The target is a YchJ family protein from Flavobacterium sp.

Target sequence: MNHTNPCPCGSHLTLEECCLPYIQYEAMVTTSEKLMRSRFTAFYLHDAEYLYKTTHVSQKKYTNKSDILTWAQQNIWQKLEILNSTENTVEFKAYYLDENKIQQIHHEKSTFILFQNHWFYVDGKFY

Starting minibinder sequence: SEERREREQRRVYQAIFPMRMEISAVFNFLEEAREGGASEKRVRYQIKKVNRYIEKGEEILKEVSGDDEDVRYLRRLVKALKELRKELRELL

Predicted structure:
């Protein structure tokens, strides 16, 4: 008997077939879109270590694992909607419930960089 | 002192990410509210939340002694929230 656990990133794969291997460092992320999907799933799972490690060094000044964990835990991450992808950008809407269970939408066009065969989140334009 | 500068810089860094997320959330709420309307209750909730972030940002800005790029960035984020708050109030 095979019970599916759909990946939070909305890929229509199970978590175990989609983002989990990336988050567990068992597979290499090969595209910026896969990095974005796995980072959203890491927010859902409260995996601050993955979020920190996949943030480009230029942005780690603003990013602290404890703060990432707090933010991830204060919200209930509901849905990721990919609007457009290029080689190094992903435009998306992330839907979440805030600390008072009120739905919020985060709309961003994120920029990613491939450095030494690893993809990193650099920054994004917020809408 | 060096300890003071490090503490001030950490407080600024800790505020920037959540404030960027709040700005995005309010901007998207405004977009949806203008297209399909929003209840007065939802608008007032957004104003209350924005007020908390403005208050926190202003508290930090009163305590910092320098005006480096990170402090100026935080100041711009607070200003953006104040502009969004004005737009939210126009929906009431």
């Amino acid at each position: 008997m095979n019970h599916t656990n759909p990946c939070p990133c909305g890929s229509h794969l199970t978590l175990e077939e989609c983002c989990l291997p990336y988050i567990q460092y068992e597979a290499m992320v090969t595209t910026s879109e896969k990095l974005m999907r796995s980072r959203f799933t890491a927010f859902y799972l409260h995996d601050a270590e993955y979020l920190y490690k996949t943030t480009h060094v230029s942005q780690k000044k603003y990013t602290n694992k404890s703060d990432i964990l707090t933010w991830a835990q204060q919200n209930i991450w509901q849905k990721l909607e990919i609007l457009n992808s290029t080689e190094n950008t992903v435009e998306f809407k992330a839907y979440y419930l805030d600390e008072n269970k009120i739905q919020q939408i985060h709309h961003e066009k994120s920029t990613f960089i491939l450095f030494q065969n690893h993809w990193f989140y650099v920054d994004g334009k917020f809408y | 002192s060096e300890e003071r500068r490090e503490r001030e810089q950490r407080r600024v860094y800790q505020a920037i990410f959540p404030m960027r997320m709040e700005i995005s959330a309010v901007f998207n709420f405004l977009e949806e509210a203008r297209e399909g309307g929003a209840s007065e209750k939802r608008v007032r909730y957004q104003i209350k939340k924005v007020n908390r972030y403005i208050e926190k940002g202003e508290e930090i800005l009163k305590e910092v002694s320098g005006d480096d790029e990170d402090v100026r960035y935080l100041r711009r984020l607070v200003k953006a929230l104040k502009e969004l708050r004005k737009e939210l109030r126009e929906l009431l």

All structures and binding effects described here are computational predictions, with no experimental measurement behind them.

R20T makes predicted affinity much lower. In the parent, the best design so far, Arg20 of the binder's first helix forms a salt bridge with target Asp123, hydrogen-bonds to the backbone of Gly124 and rests against Phe126. The variant cannot be placed reliably on the target. Threonine is short and uncharged, and probably cannot reproduce these interactions.

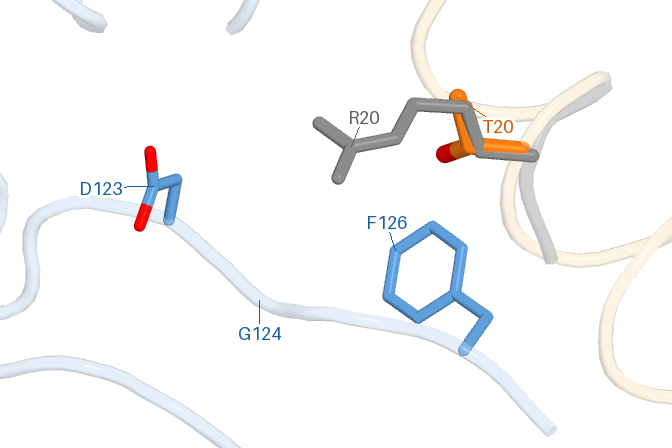
R20T near target Asp123, Gly124 and Phe126, with the old side chain in gray, the new one in orange and target residues in blue. Each close-up shows one of several predicted models, with close polar atoms joined by dashes; the discussion ignores those that don't recur across predictions.

With F17L, predicted affinity is much lower. Phe17, also in the first helix, lies against Trp71 on a target helix, and with leucine in its place the binding mode becomes uncertain. Both side chains are hydrophobic, so the loss suggests that the tryptophan needs the size or flat face of a ring.

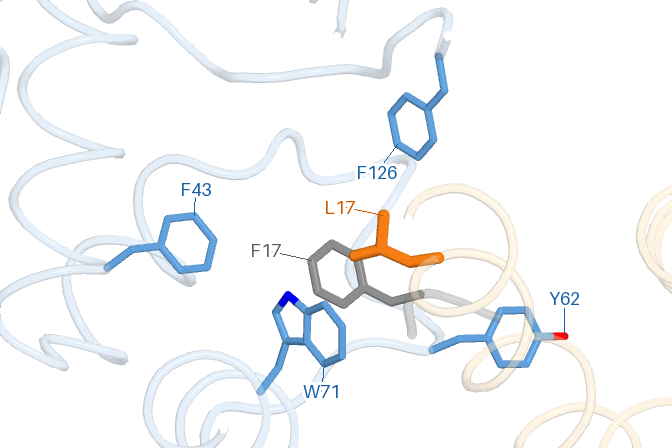
F17L with target Phe43, Tyr62, Trp71 and Phe126.

F27I gives higher predicted affinity. Binder Phe27, farther along the same helix, contacts Tyr127 at the target's C-terminus, and isoleucine keeps that contact. An aromatic partner therefore seems unnecessary here. The compact, branched side chain may fit better, although the unchanged pairing does not establish why. This variant becomes the parent.

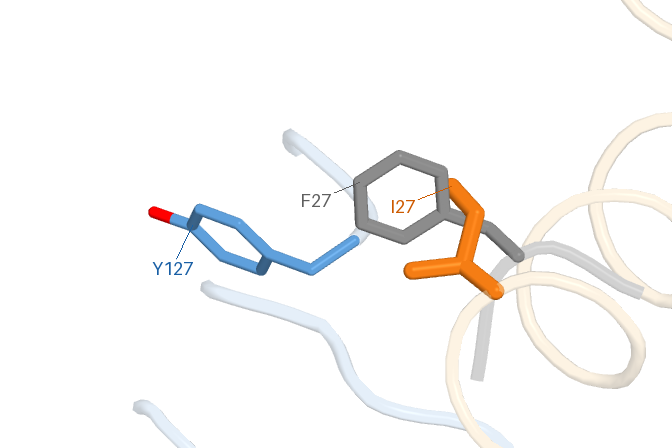
F27I beside target Tyr127.

For M21Q, predicted affinity is much lower. Met21 extends from the first helix into a cluster of target rings: Trp71, Trp77, Tyr96 and His106. No dependable complex emerges for the variant. Glutamine is about as long as methionine, but its amide is costly to remove from water, which probably makes it a poor substitute in these aromatic surroundings.

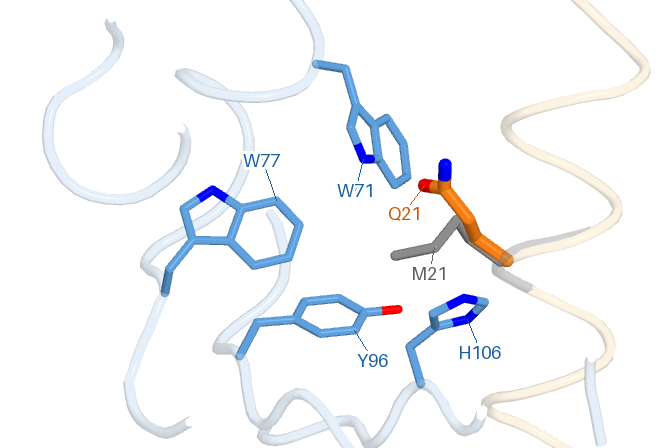
M21Q laid onto the parent's pose, with target Trp71, Trp77, Tyr96 and His106.

E22K leads to much lower predicted affinity. Glu22, in the first helix, has no persistent contact with the target, yet the lysine variant has no well-defined binding mode. The contacts do not explain this. Reversing the charge might disturb the binder's own electrostatics or its attraction to the target.

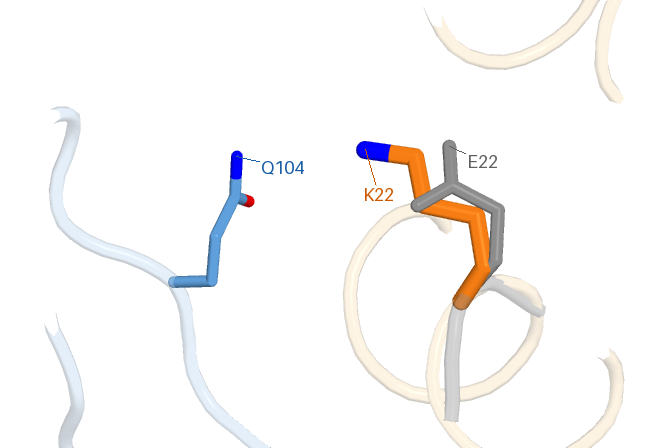
E22K laid onto the parent's pose, near target Gln104.

Under Y13F, predicted affinity is much lower. Tyr13 of the first helix meets Tyr62 in a target loop, and phenylalanine still does so. Farther along the helix, however, binder Ser24 and Asn28 lose their hydrogen bonds to the backbone of target Tyr127. The edit removes only a hydroxyl, suggesting that this group helps set how the helix lies on the target.

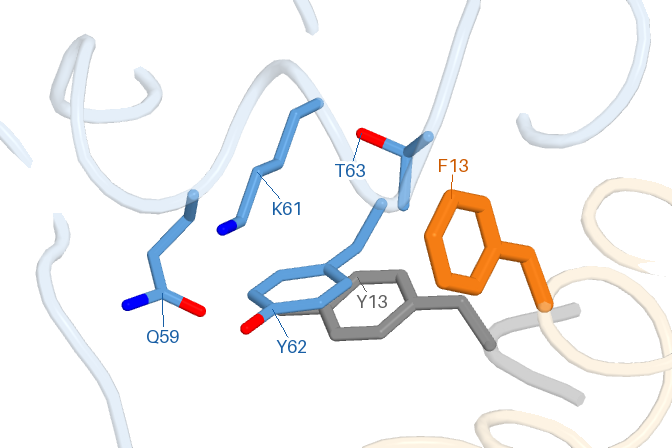
Y13F with target Gln59, Lys61, Tyr62 and Thr63.

L77E leaves predicted affinity much lower. Binder Leu77 belongs to the third helix and only grazes target Phe126. With glutamate there, the binder's position on the target is uncertain. Such a marginal contact is unlikely to account for the whole loss, and the charge may instead disrupt hydrophobic packing within the binder, close to the interface.

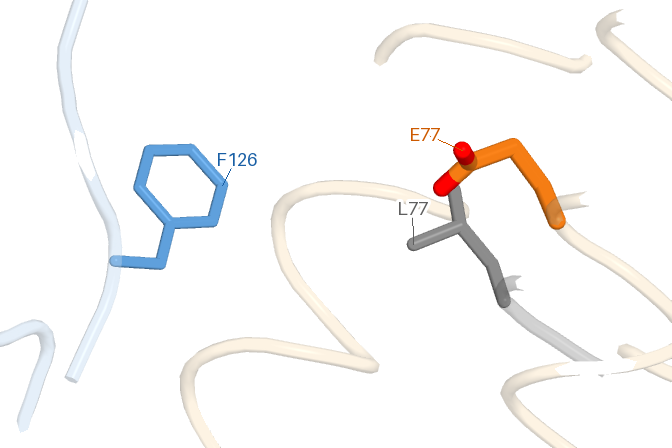
L77E near target Phe126.

With Y13D, predicted affinity is again much lower. Binder residue 13 remains in contact with target Tyr62, but a small carboxylate replaces a broad ring. Aspartate offers little nonpolar surface, cannot reach as far as the tyrosine hydroxyl and is unfavorable within helices, any of which could contribute.

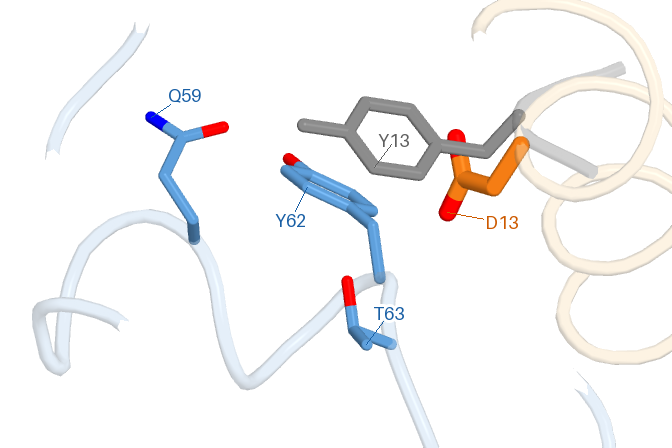
Y13D with target Gln59, Tyr62 and Thr63.

P18W yields much lower predicted affinity. Pro18, in the first helix, sits against target Trp71. The tryptophan that replaces it touches Thr70, Trp71 and Gln74 and hydrogen-bonds to Asp67, but the binder shifts. Binder Tyr13, Ile16 and Phe17 pick up contacts with target Lys61, Tyr62 and Asp67, respectively. Meanwhile Phe17 leaves Trp71, and Arg20 loses both its salt bridge to Asp123 and its hydrogen bond to Gly124. The bulky ring appears to gain its contacts at the expense of more valuable ones.

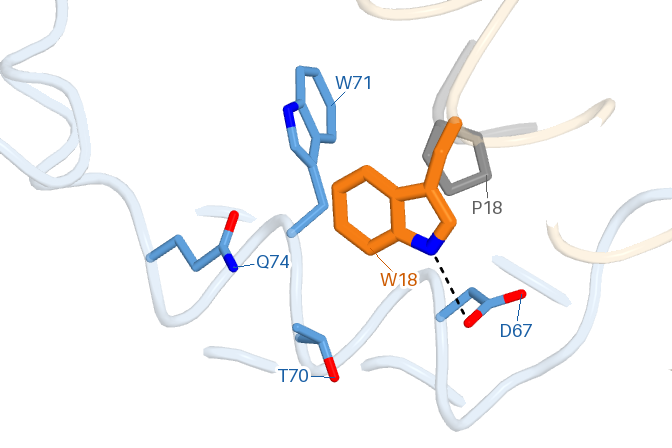
P18W with target Asp67, Thr70, Trp71 and Gln74, the old binder laid onto the new pose.

R20N results in much lower predicted affinity. The parent's contacts from Arg20 to target Asp123, Gly124 and Phe126 give way to a complex that cannot be modelled with confidence. Asparagine can donate hydrogen bonds, but like threonine it lacks arginine's length and charge, so polarity alone seems insufficient.

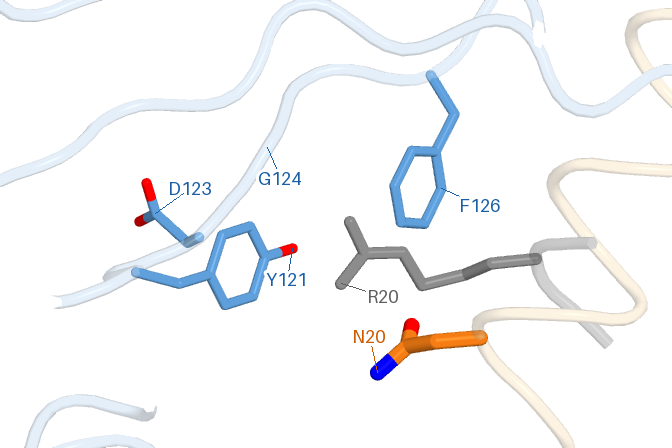
R20N with target Tyr121, Asp123, Gly124 and Phe126.

For R20Y, predicted affinity is likewise much lower, and the binding mode is unresolved. Tyrosine could in principle lie against target Phe126, but it cannot form a salt bridge with Asp123. Taken together, the substitutions at binder position 20 point to a need for arginine's combination of flexible reach, positive charge and hydrogen-bond donors.

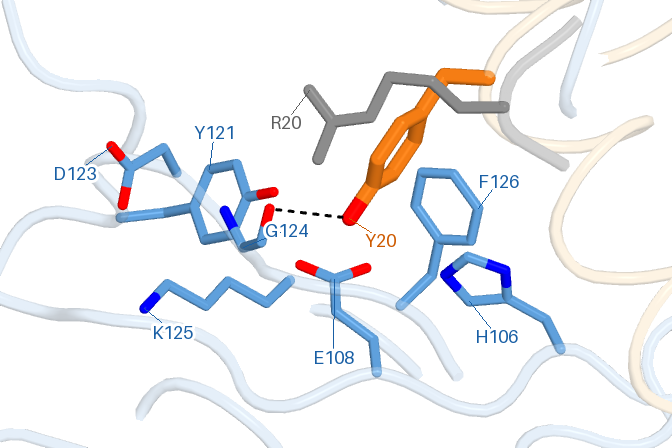
R20Y with target His106, Glu108, Tyr121, Asp123, Gly124, Lys125 and Phe126.

Y45Q produces much lower predicted affinity. Tyr45, on the binder's second helix, hydrogen-bonds to target Asp98 and Asn100 while its ring lies against those residues and Ile102. The variant finds no reliable placement. Glutamine retains the ability to hydrogen-bond, but probably lacks the rigid shape that lets tyrosine do so while covering nonpolar surface.

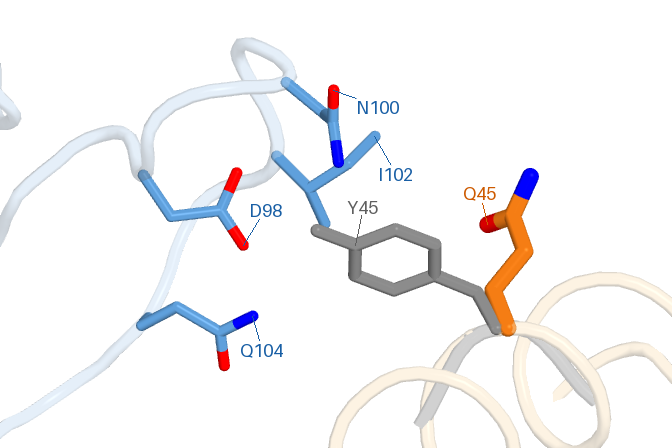
Y45Q laid onto the parent's pose, with target Asp98, Asn100, Ile102 and Gln104.

With Y13L, predicted affinity is lower. Leucine keeps the contact between binder position 13 and target Tyr62, and the penalty is smaller than with phenylalanine or aspartate. It may supply useful hydrophobic surface while lacking tyrosine's polar tip. The contacts leave open why it fares better than phenylalanine.

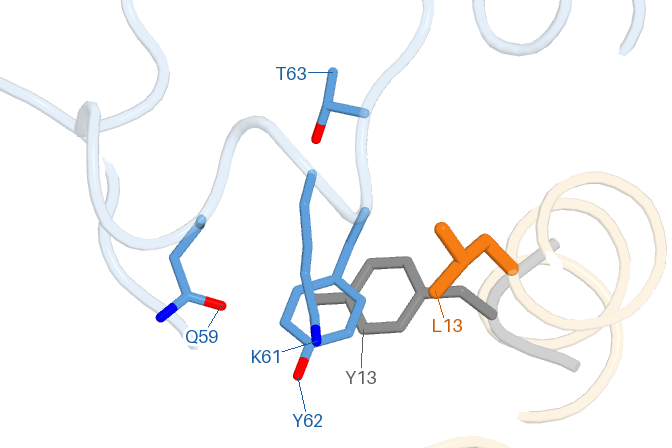
Y13L with target Gln59, Lys61, Tyr62 and Thr63.

Y13V makes predicted affinity much lower. Valine also touches target Tyr62, but as with phenylalanine, binder Ser24 and Asn28 lose their hydrogen bonds to the Tyr127 backbone. Every replacement at position 13 keeps the Tyr62 contact and still falls short of the parent. The full shape of tyrosine, hydroxyl included, therefore seems to matter.

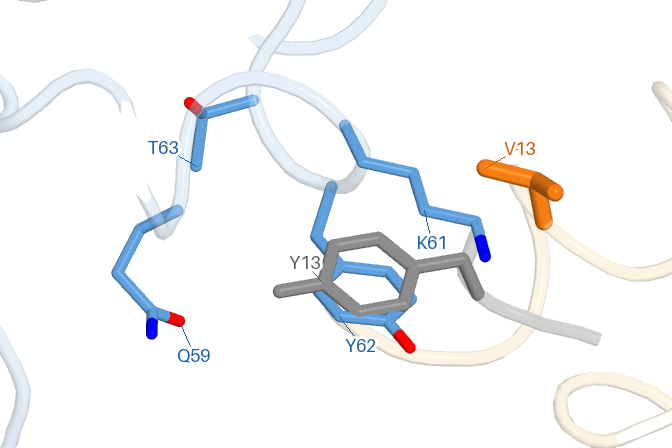
Y13V with target Gln59, Lys61, Tyr62 and Thr63.

For R52M, predicted affinity is higher. Arg52 of the second helix forms a salt bridge with Glu99 in a target loop, whereas methionine merely brushes that residue. Salt bridges exposed to water often contribute little, and this one appears dispensable. Methionine may suit the helix or relieve crowding of positive charge near binder Lys49, though no new contact accounts for the gain. The edit joins F27I in the parent.

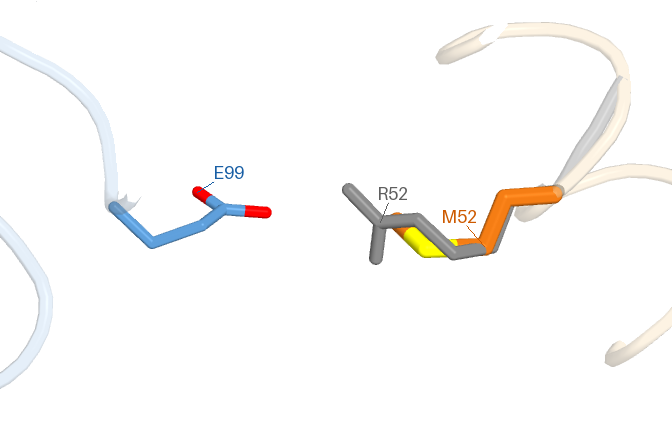
R52M beside target Glu99.

Y73F leaves predicted affinity essentially unchanged. Tyr73, on the third helix, has only a glancing contact with target Phe126, and phenylalanine makes no lasting contact at all. Binder Ile23 and Ser24 also lose touch with Phe126, without evident cost. This peripheral hydroxyl seems to matter little, and the parent keeps its tyrosine.

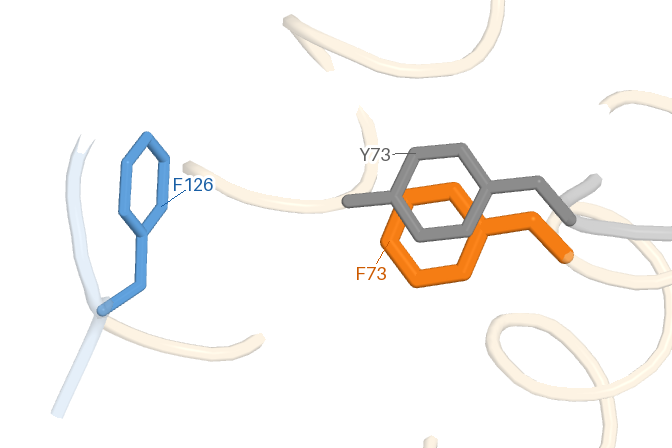
Y73F near target Phe126.

With A25V, predicted affinity is much lower. Ala25 of the first helix lies against Gln104 on a target strand, and the valine variant has no convincing bound arrangement. A contact made by alanine implies a close approach between the two chains. The extra methyl groups of valine probably find no room there, and its branching also suits a helix less well.

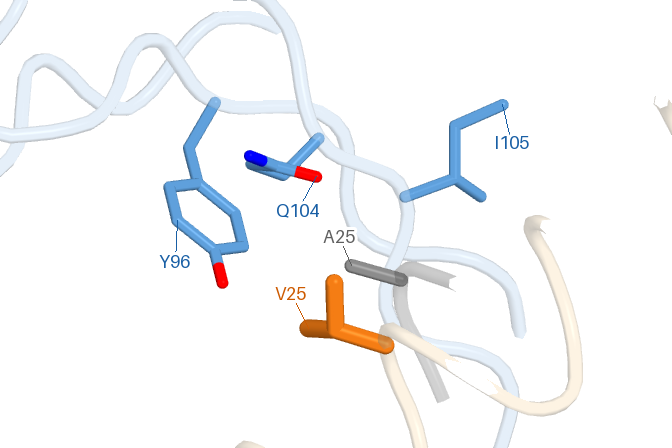
A25V with target Tyr96, Gln104 and Ile105.

Y45W gives much lower predicted affinity. In the current parent, Tyr45 hydrogen-bonds to target Asp98 and Asn100 and nestles against Asn100 and Ile102. With tryptophan, the model cannot settle on a binding mode. The indole is wider and holds its hydrogen-bond donor in a different place. Together with the glutamine result, this suggests that the site needs both a ring of the right size and a hydroxyl at its tip.

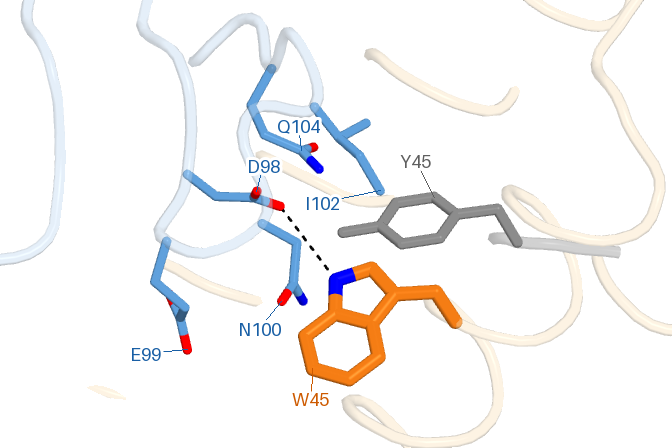
Y45W with target Asp98, Glu99, Asn100, Ile102 and Gln104.

With I16K, predicted affinity is higher. Neither isoleucine nor lysine at this first-helix position makes a sustained target contact. New hydrogen bonds appear elsewhere, from binder Gln14 to the backbone of target Tyr62 and from binder Arg42 to the backbone of target Gln103. The benefit thus seems indirect, perhaps because lysine is more at home in water and in a helix, allowing the binder to seat slightly differently. The edit is kept.

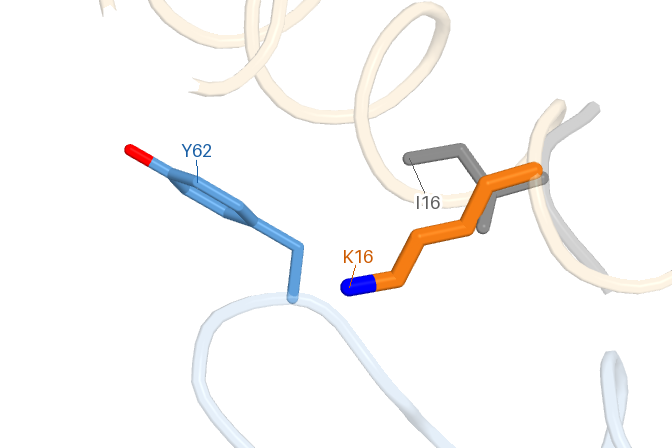
I16K near target Tyr62.

The best design overall carries I16K/F27I/R52M. Its predicted affinity is much higher than that of the starting design, and its interface is modelled with confidence.

Final sequence: SEERREREQRRVYQAKFPMRMEISAVINFLEEAREGGASEKRVRYQIKKVNMYIEKGEEILKEVSGDDEDVRYLRRLVKALKELRKELRELL

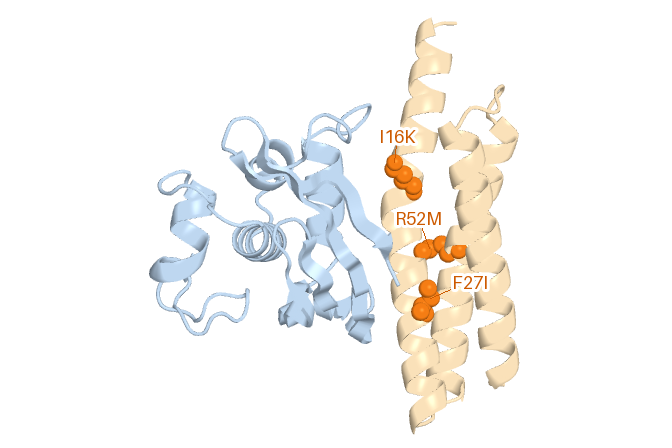
The final complex, with the target in pale blue, the binder in pale orange and the side chains that differ from the start as orange spheres.

For this target, the predictions favor a binder whose first helix carries most of the interface. Position 13 is best as tyrosine, which in the final model lies against target Tyr62 and hydrogen-bonds to the Gln59 backbone, a possible reason for the value of its hydroxyl. Phenylalanine at 17 and a compact proline at 18 meet target Trp71, while methionine at 21 supplies a flexible, nonpolar partner for Trp77 and Tyr96. Arginine is preferred at 20, where it retains the Gly124 hydrogen bond and the Phe126 contact, although the Asp123 salt bridge is not evident in the final model. Position 25 favors the small alanine against target Gln104, and position 27 favors isoleucine over phenylalanine against Tyr127. Binder Ser24 and Asn28, themselves untested, hydrogen-bond to the backbone of that last target residue.

On the second helix, the predictions favor tyrosine at 45, with both its ring and its hydroxyl engaged around target Asp98, Asn100 and Ile102. Binder Arg42, Gln46 and Lys49 add polar contacts to target Gln103, Gln104 and Asp98, respectively. At the margins, lysine at 16 and methionine at 52 are preferred, and the salt bridge from position 52 to target Glu99 can be given up.

The predictions argue against extra bulk at binder positions 18 and 25, a polar amide at 21, a negative charge at 77 and a charge reversal at 22. They also disfavor even conservative replacements of Tyr13, Phe17 and Tyr45, where a side chain of the same general kind appears unable to supply the fit that the target requires.